Target, the RQC P-site tRNA stabilizing factor from Bacillota (possibly one domain of it): MRLDKYLKTARILKRREAAKELALQSRIWINDRIAKPSSEVHIGDQIRIRFGYRLLEIQVMDIQKQVSKQNAQTLFEVIKEEKIDEED

Starting design, a 116-residue nanobody: EVQLQASGGGLVQAGGSLRLSCAASRSISDFIVTGWYRQAPGKQRELVASISSRGRTYYPDSVKGRFAISRDNAENTVYLQMNSLKPEDTAVYYCNTLEDLFVSFWGQGTQVTVSS

Predicted starting complex, target first:
């Protein structure tokens, strides 16, 4: 599944366009490599996302085409959240 | 709309303990992560604990082993147990929830003062 679609389906973001923008700004890593909006996501992947002065790290637990709001959080696990004191 | 009410701060001597509470007006299991931040005068706000909707916790090294975050889904409340407090833990403590990467909510601060 494309990274931008996965982040929307998991409700980490509300819009695919927002995921695309973050990835094009080199703000998303999959397994420590900078990702593109079209990057393929697999179960077990580690995704890091920088947004503002915060960093979220998740692990992909499952991939489904469509999920309810209540079930969307079963698709991933939050590994950590960090505050970034300085810009990249 | 989400309202967060932080409480439990106060004055305590070094080595003491406090428990902070953050009561949410909505189910805390609906948020990606809930966390506690602190800000001392003249310093930047920093994360001190977070807990995910699935119960996974994270702590920075400055508080690891001393602070413990937990939650009570029935009460929509997240707790921060602070043990072995030091004067450098003196700050205003804020709770935050993250609904998605661009939507988060902040509570009012609660003052923690640790005297030497």
């Amino acid at each position: 599944m494309r990274l931008d679609k996965y982040l929307k389906t998991a409700r980490i973001l509300k819009r695919r366009e927002a995921a695309k923008e973050l990835a094009l700004q080199s703000r998303i890593w999959i397994n420590d490599r900078i990702a593109k909006p079209s990057s393929e996501v697999h179960i077990g992947d580690q995704i890091r996302i920088r947004f503002g002065y915060r960093l979220l790290e998740i692990q992909v637990m499952d991939i489904q085409k469509q999920v309810s709001k209540q079930n969307a959080q079963t698709l991933f696990e939050v590994i950590k959240e960090e505050k970034i004191d300085e810009e990249d | 709309e989400v309202q967060l009410q932080a409480s439990g701060g106060g004055l305590v001597q070094a080595g003491g303990s406090l428990r902070l509470s953050c009561a949410a007006s909505r189910s805390i299991s609906d948020f990606i992560v809930t966390g506690w931040y602190r800000q001392a005068p003249g310093k930047q706000r920093e994360l001190v604990a977070s807990i995910s909707s699935r119960g996974r916790t994270y702590y920075p090294d400055s508080v690891k082993g001393r602070f413990a975050i937990s939650r009570d889904n029935a009460e929509n409340t997240v707790y921060l147990q602070m043990n072995s407090l030091k004067p450098e833990d003196t700050a205003v403590y804020y709770c935050n929830t993250l609904e998605d990467l661009f939507v988060s909510f902040w509570g009012q601060g609660t003052q923690v003062t640790v005297s030497s």

The site combined a hydrophobic patch (target I12, L13, I49, F51 and L56) with a strand carrying target F76, E77, V78, K80 and E81. CDR3 of the nanobody covered the patch, CDR2 lay along the strand, and CDR1 reached target Q73 on a helix. All structures and binding outcomes below were computed rather than measured. Numbering is sequential along each chain, not by an antibody scheme, and residues belong to the binder unless labelled as target.

S50T made predicted binding no different. Serine and threonine alike only grazed target E81 from CDR2, so the extra methyl group apparently found little to do, although S53 gained packing against target Q73. The starting sequence remained the working design.

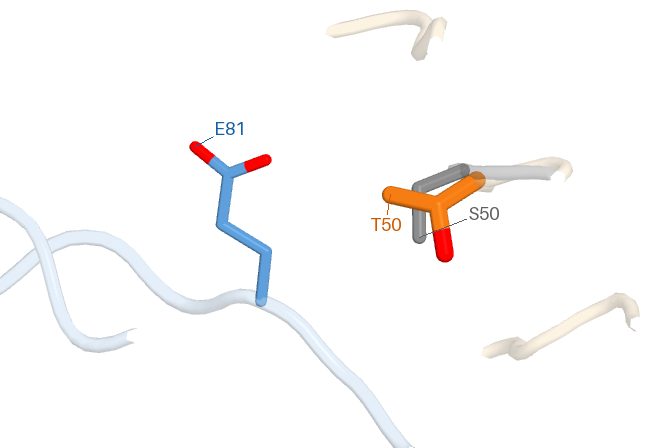
S50T beside target E81, with the old side chain in gray, the new one in orange and target residues in blue. In every panel, a dashed line is a polar contact in that particular model; a bond that most other predictions lack is treated as absent in the text.

For the D30N variant, predicted binding deteriorated sharply. D30 in CDR1 had hydrogen-bonded to target Q73 through its backbone, whereas the variant could not be placed reliably on the target. Asparagine has the same backbone, so that contact does not explain the loss. The edit was dropped.

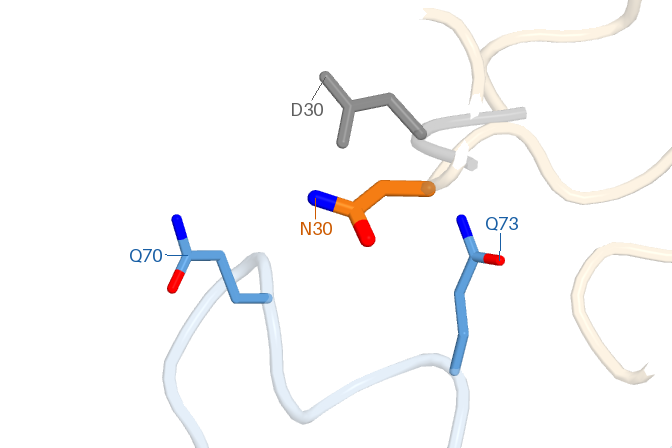
D30N laid onto the earlier design's pose, with target Q70 and Q73.

The result for S104Y was much poorer predicted binding. S104 in CDR3 had sat at the edge of target R54, and no dependable complex emerged with tyrosine. The ring may have crowded that arginine, which hydrogen-bonded to Y37 and N96. Serine stayed.

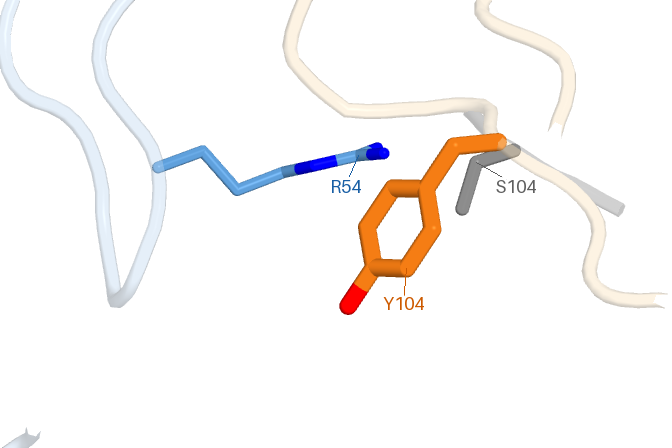
S104Y with target R54.

S29D/F31L/R54N made modelled binding far weaker and was discarded. S29 and F31 had only brushed target Q73, while R54 in CDR2 had packed and formed a salt bridge with target E77. Neutral asparagine cannot supply that charge pair, but with no trustworthy pose and three edits, the cause remained open.

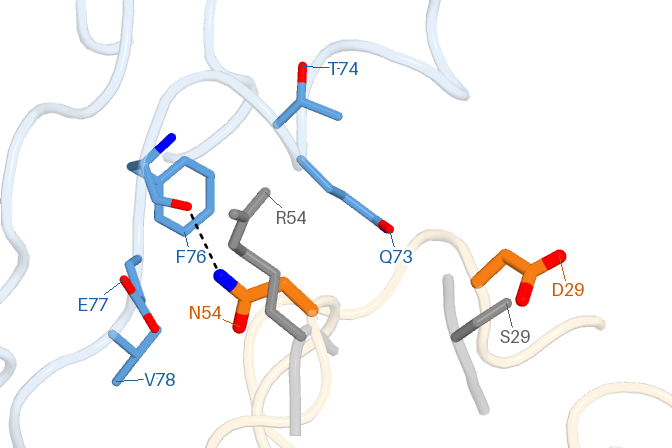
R54N and S29D with target Q73, T74, F76, E77 and V78.

For the Y58A/L101F variant, binding was expected to fall steeply, and its position on the target was uncertain. Y58 had rested on target K80. L101 had filled the hydrophobic patch while its backbone hydrogen-bonded to that of target I12. Either removing the first ring or fitting a new one into the patch could have been costly. Neither edit was kept.

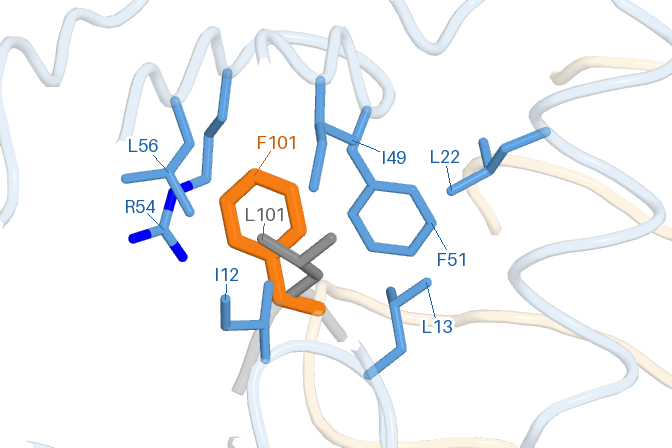
L101F among target I12, L13, I49, F51 and L56.

The prediction for L98K/E99D/V103E was much poorer binding, without a credible complex. L98 had packed against target F51, while E99 and V103 lay just within reach of target R11 and K14, respectively. Putting a charge against the phenylalanine was a plausible liability, though it was not tested alone. The working design stood.

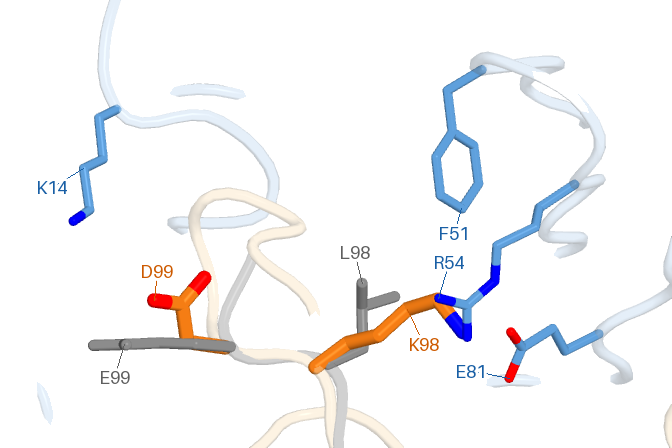
L98K and E99D laid onto the earlier design's pose, with target K14, F51, R54 and E81.

V33T made predicted binding stronger. Valine in CDR1 had scarcely met target E81, whereas threonine hydrogen-bonded to it and packed against both it and target V78. Threonine keeps valine's branched shape but swaps a methyl for a hydroxyl, which probably suited this meeting of a carboxylate and a hydrophobic side chain. Framework L47 also gained contact with target E81, and R54 lost its salt bridge to target E77. The edit entered the working design.

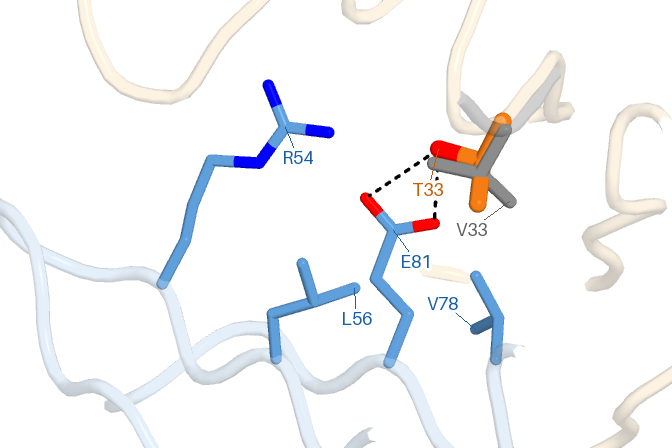
V33T with target R54, L56, V78 and E81.

For the S52A/S53G variant, modelled binding improved. Alanine preserved the packing on target V78, while glycine gave up the hydrogen bond to target Q73. Neighbouring R54 now lay against target Q73 and T74, suggesting that smaller residues let CDR2 settle differently. The two edits, whose contributions could not be separated, were carried forward together.

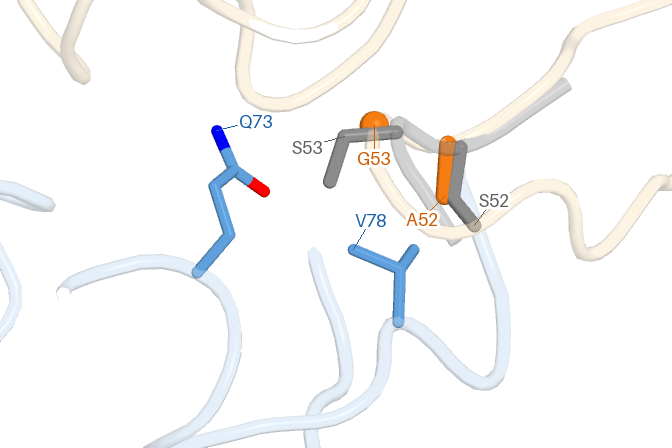
S52A and S53G with target Q73 and V78.

The outcome of E99Y/F102W was far poorer predicted binding. E99 had been at the fringe of target R11 and K14, and F102 had packed against target L13, A18 and L22. The variant found no reliable placement, perhaps because it lost an acid near basic residues or because tryptophan was too large. It was set aside.

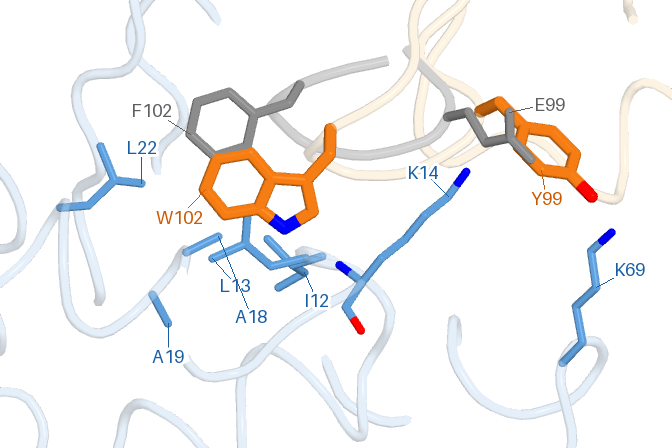
F102W and E99Y laid onto the earlier design's pose, with target L13, K14, A18 and L22.

R54L/L101K made computed binding much weaker, left the pose unresolved and was not retained. R54 had contacted target Q73 and T74, and L101 had occupied the hydrophobic patch. Burying lysine there would probably be costly, as its charge would lose water without gaining a partner, but the accompanying edit could also have contributed.

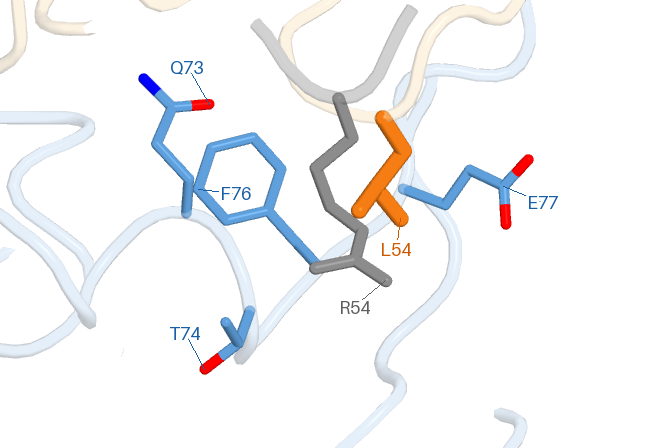
R54L laid onto the earlier design's pose, with target Q73, T74, F76 and E77.

For the L98Y/D100Q/L101F variant, predicted binding deteriorated greatly, and no convincing complex formed. Both leucines had touched target F51, and D100 had made a salt bridge with target K14. The edits removed that acid and brought two rings to the patch, so lost charge pairing and crowding were both possible causes. None was adopted.

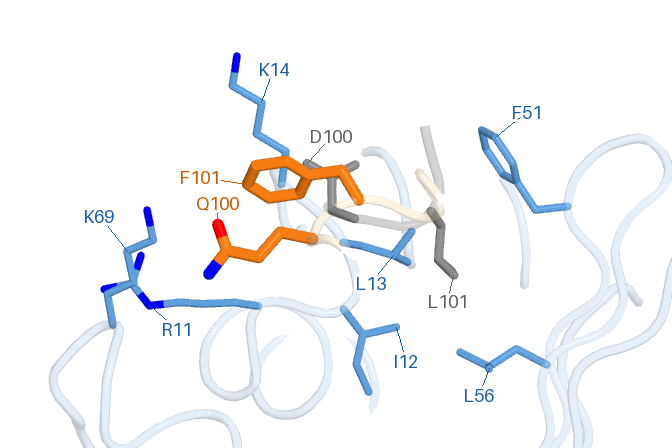
L101F and D100Q with target I12, L13, K14, F51 and L56.

The result for S50T/F102L/V103N was improved predicted binding. T50 packed against target E81 as T33 lost its own packing there. L102 kept the phenylalanine's contact with target L13 but not with target A18 or L22, and N103, like valine, only skimmed target K14. L101 regained target L56, and S104 formed a hydrogen bond to target R54, so CDR3 may have seated better. S50T had been neutral alone in the starting design, which hinted at the CDR3 edits without proving their role. All three joined the working design.

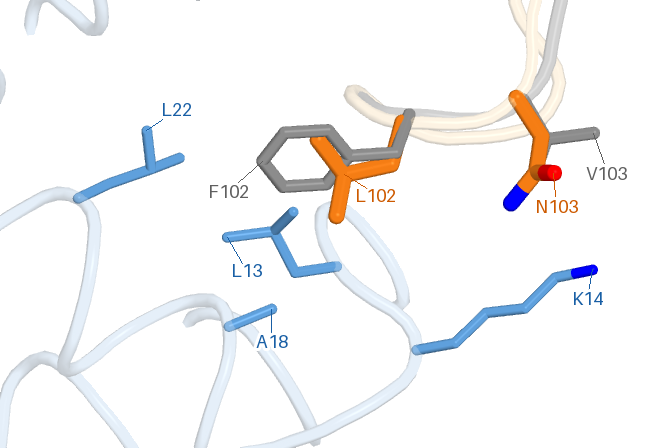
F102L and V103N with target L13, K14, A18 and L22.

R26E/I32W/L98I made predicted binding far weaker. R26 had been near the like charge of target K69, but glutamate found no lasting partner. W32 kept target I12 and F76, traded target L56 for target Q73 and V78, and I98 left target F51 for target E81. The binder shifted, possibly to accommodate tryptophan. T33 and Y37 gained hydrogen bonds to the target backbone, but those from S29 and F31 to target Q73 and from T33 to target E81 disappeared. The edits were dropped.

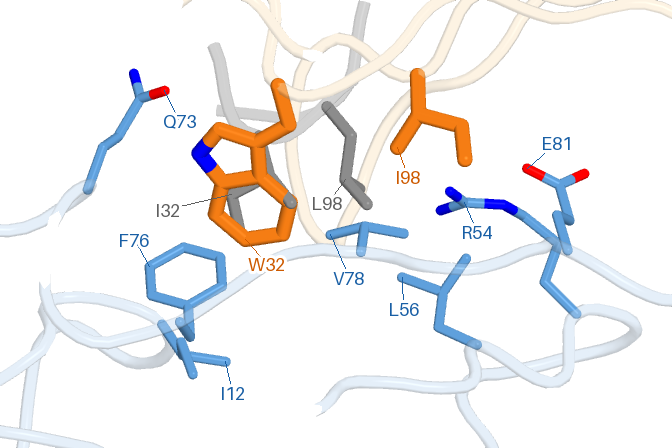
I32W and L98I with target I12, L56, Q73, F76, V78 and E81.

For the L101K variant, modelled binding fell drastically, with no secure placement. Leucine had packed against target I12, L13, I49, F51 and L56. Lysine alone was thus enough to disrupt the predicted complex, consistent with a patch that cannot accommodate a buried charge. Leucine stayed.

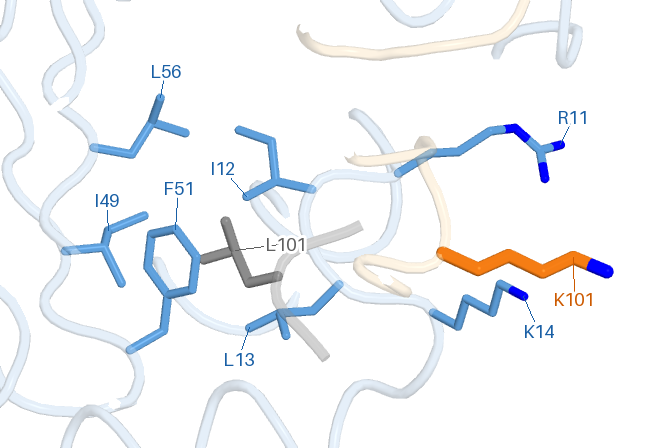
L101K laid onto the earlier design's pose, with target I12, L13, I49, F51 and L56.

The prediction for F31Y/L98F was much poorer binding, with an uncertain pose. F31 had bonded to target Q73 through its backbone, which tyrosine could in principle preserve, and L98 had packed on target F51. Every replacement of L98 had accompanied a large loss, suggesting a need for leucine's shape, though none was made alone. Both edits were discarded.

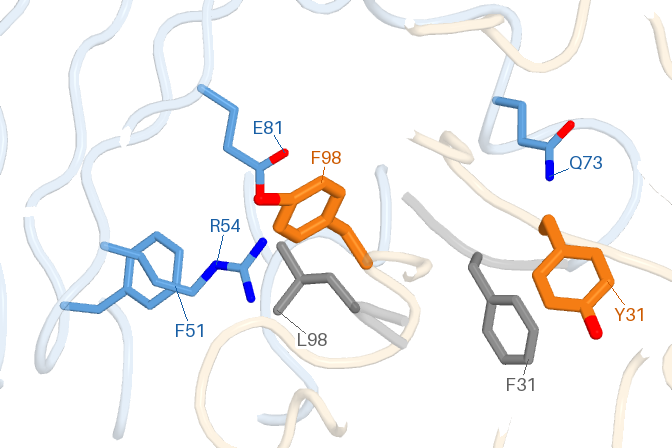
L98F and F31Y with target F51, R54, Q73 and E81.

R54I/R56N/Y58W made computed binding much weaker. I54 lost target Q73 and retained only a glancing contact with target T74. N56 exchanged arginine's packing and salt bridge at target E77 for a hydrogen bond to the backbone of target V78. W58 still rested on target K80, and D30 gained contact with target K69. Losing the two arginines seemed the likelier cause, and the working design was unchanged.

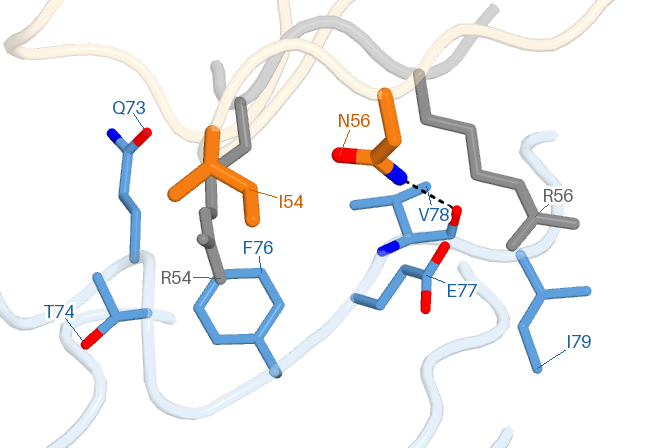
R56N and R54I with target Q73, T74, F76, E77, V78 and I79.

For the S29A variant, predicted binding persisted about unchanged. The backbone hydrogen bond from position 29 to target Q73 lapsed, as did the packing of R54 on target T74, suggesting that neither was essential. The edit was not carried forward.

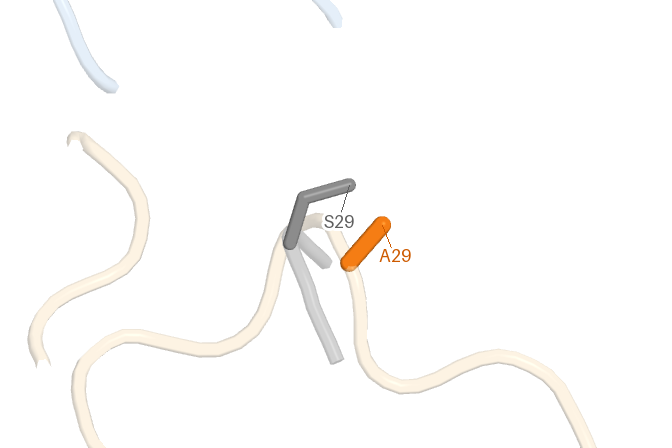
S29A, with no target residue close enough to be drawn.

The best design overall carried V33T/S50T/S52A/S53G/F102L/V103N, had a confidently modelled interface and was predicted to bind far better than the start.

Final design: EVQLQASGGGLVQAGGSLRLSCAASRSISDFITTGWYRQAPGKQRELVATIAGRGRTYYPDSVKGRFAISRDNAENTVYLQMNSLKPEDTAVYYCNTLEDLLNSFWGQGTQVTVSS

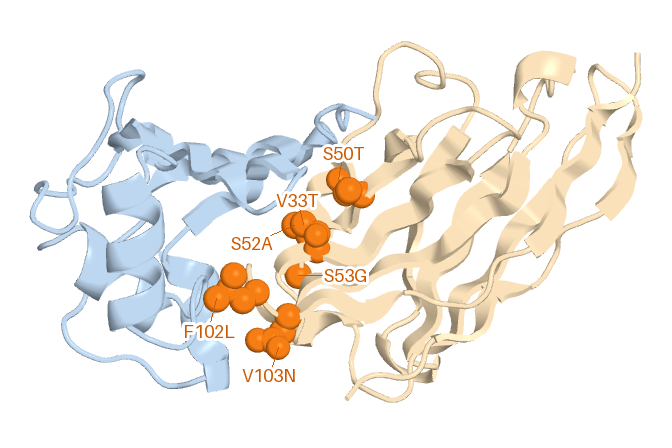
The whole final complex, with the target in pale blue, the binder in pale orange and side chains differing from the start as orange spheres.

The predictions favored a binder that filled the target's hydrophobic patch with medium-sized aliphatic side chains: L101 at the centre, L98 on target F51, I32 on target I12, L56 and F76, and L102 on target L13. Around this core they favored matched polar partners, with T33 and Y37 hydrogen-bonding to target E81, and Y37, N96 and S104 to target R54. The best design also paired E99 and D100 with target K14, and R56 with target E77. In CDR2, small residues at 52 and 53 were favored together, alongside R54 against target Q73 and T74 and an aromatic ring at 58 on target K80.

The clearest changes to avoid, each unfavorable alone, were lysine at 101, tyrosine at 104 and, for unexplained reasons, asparagine at 30. Larger rings at 32, 98, 101 or 102 and replacement of the CDR2 arginines were also disfavored, though only in combination with other edits.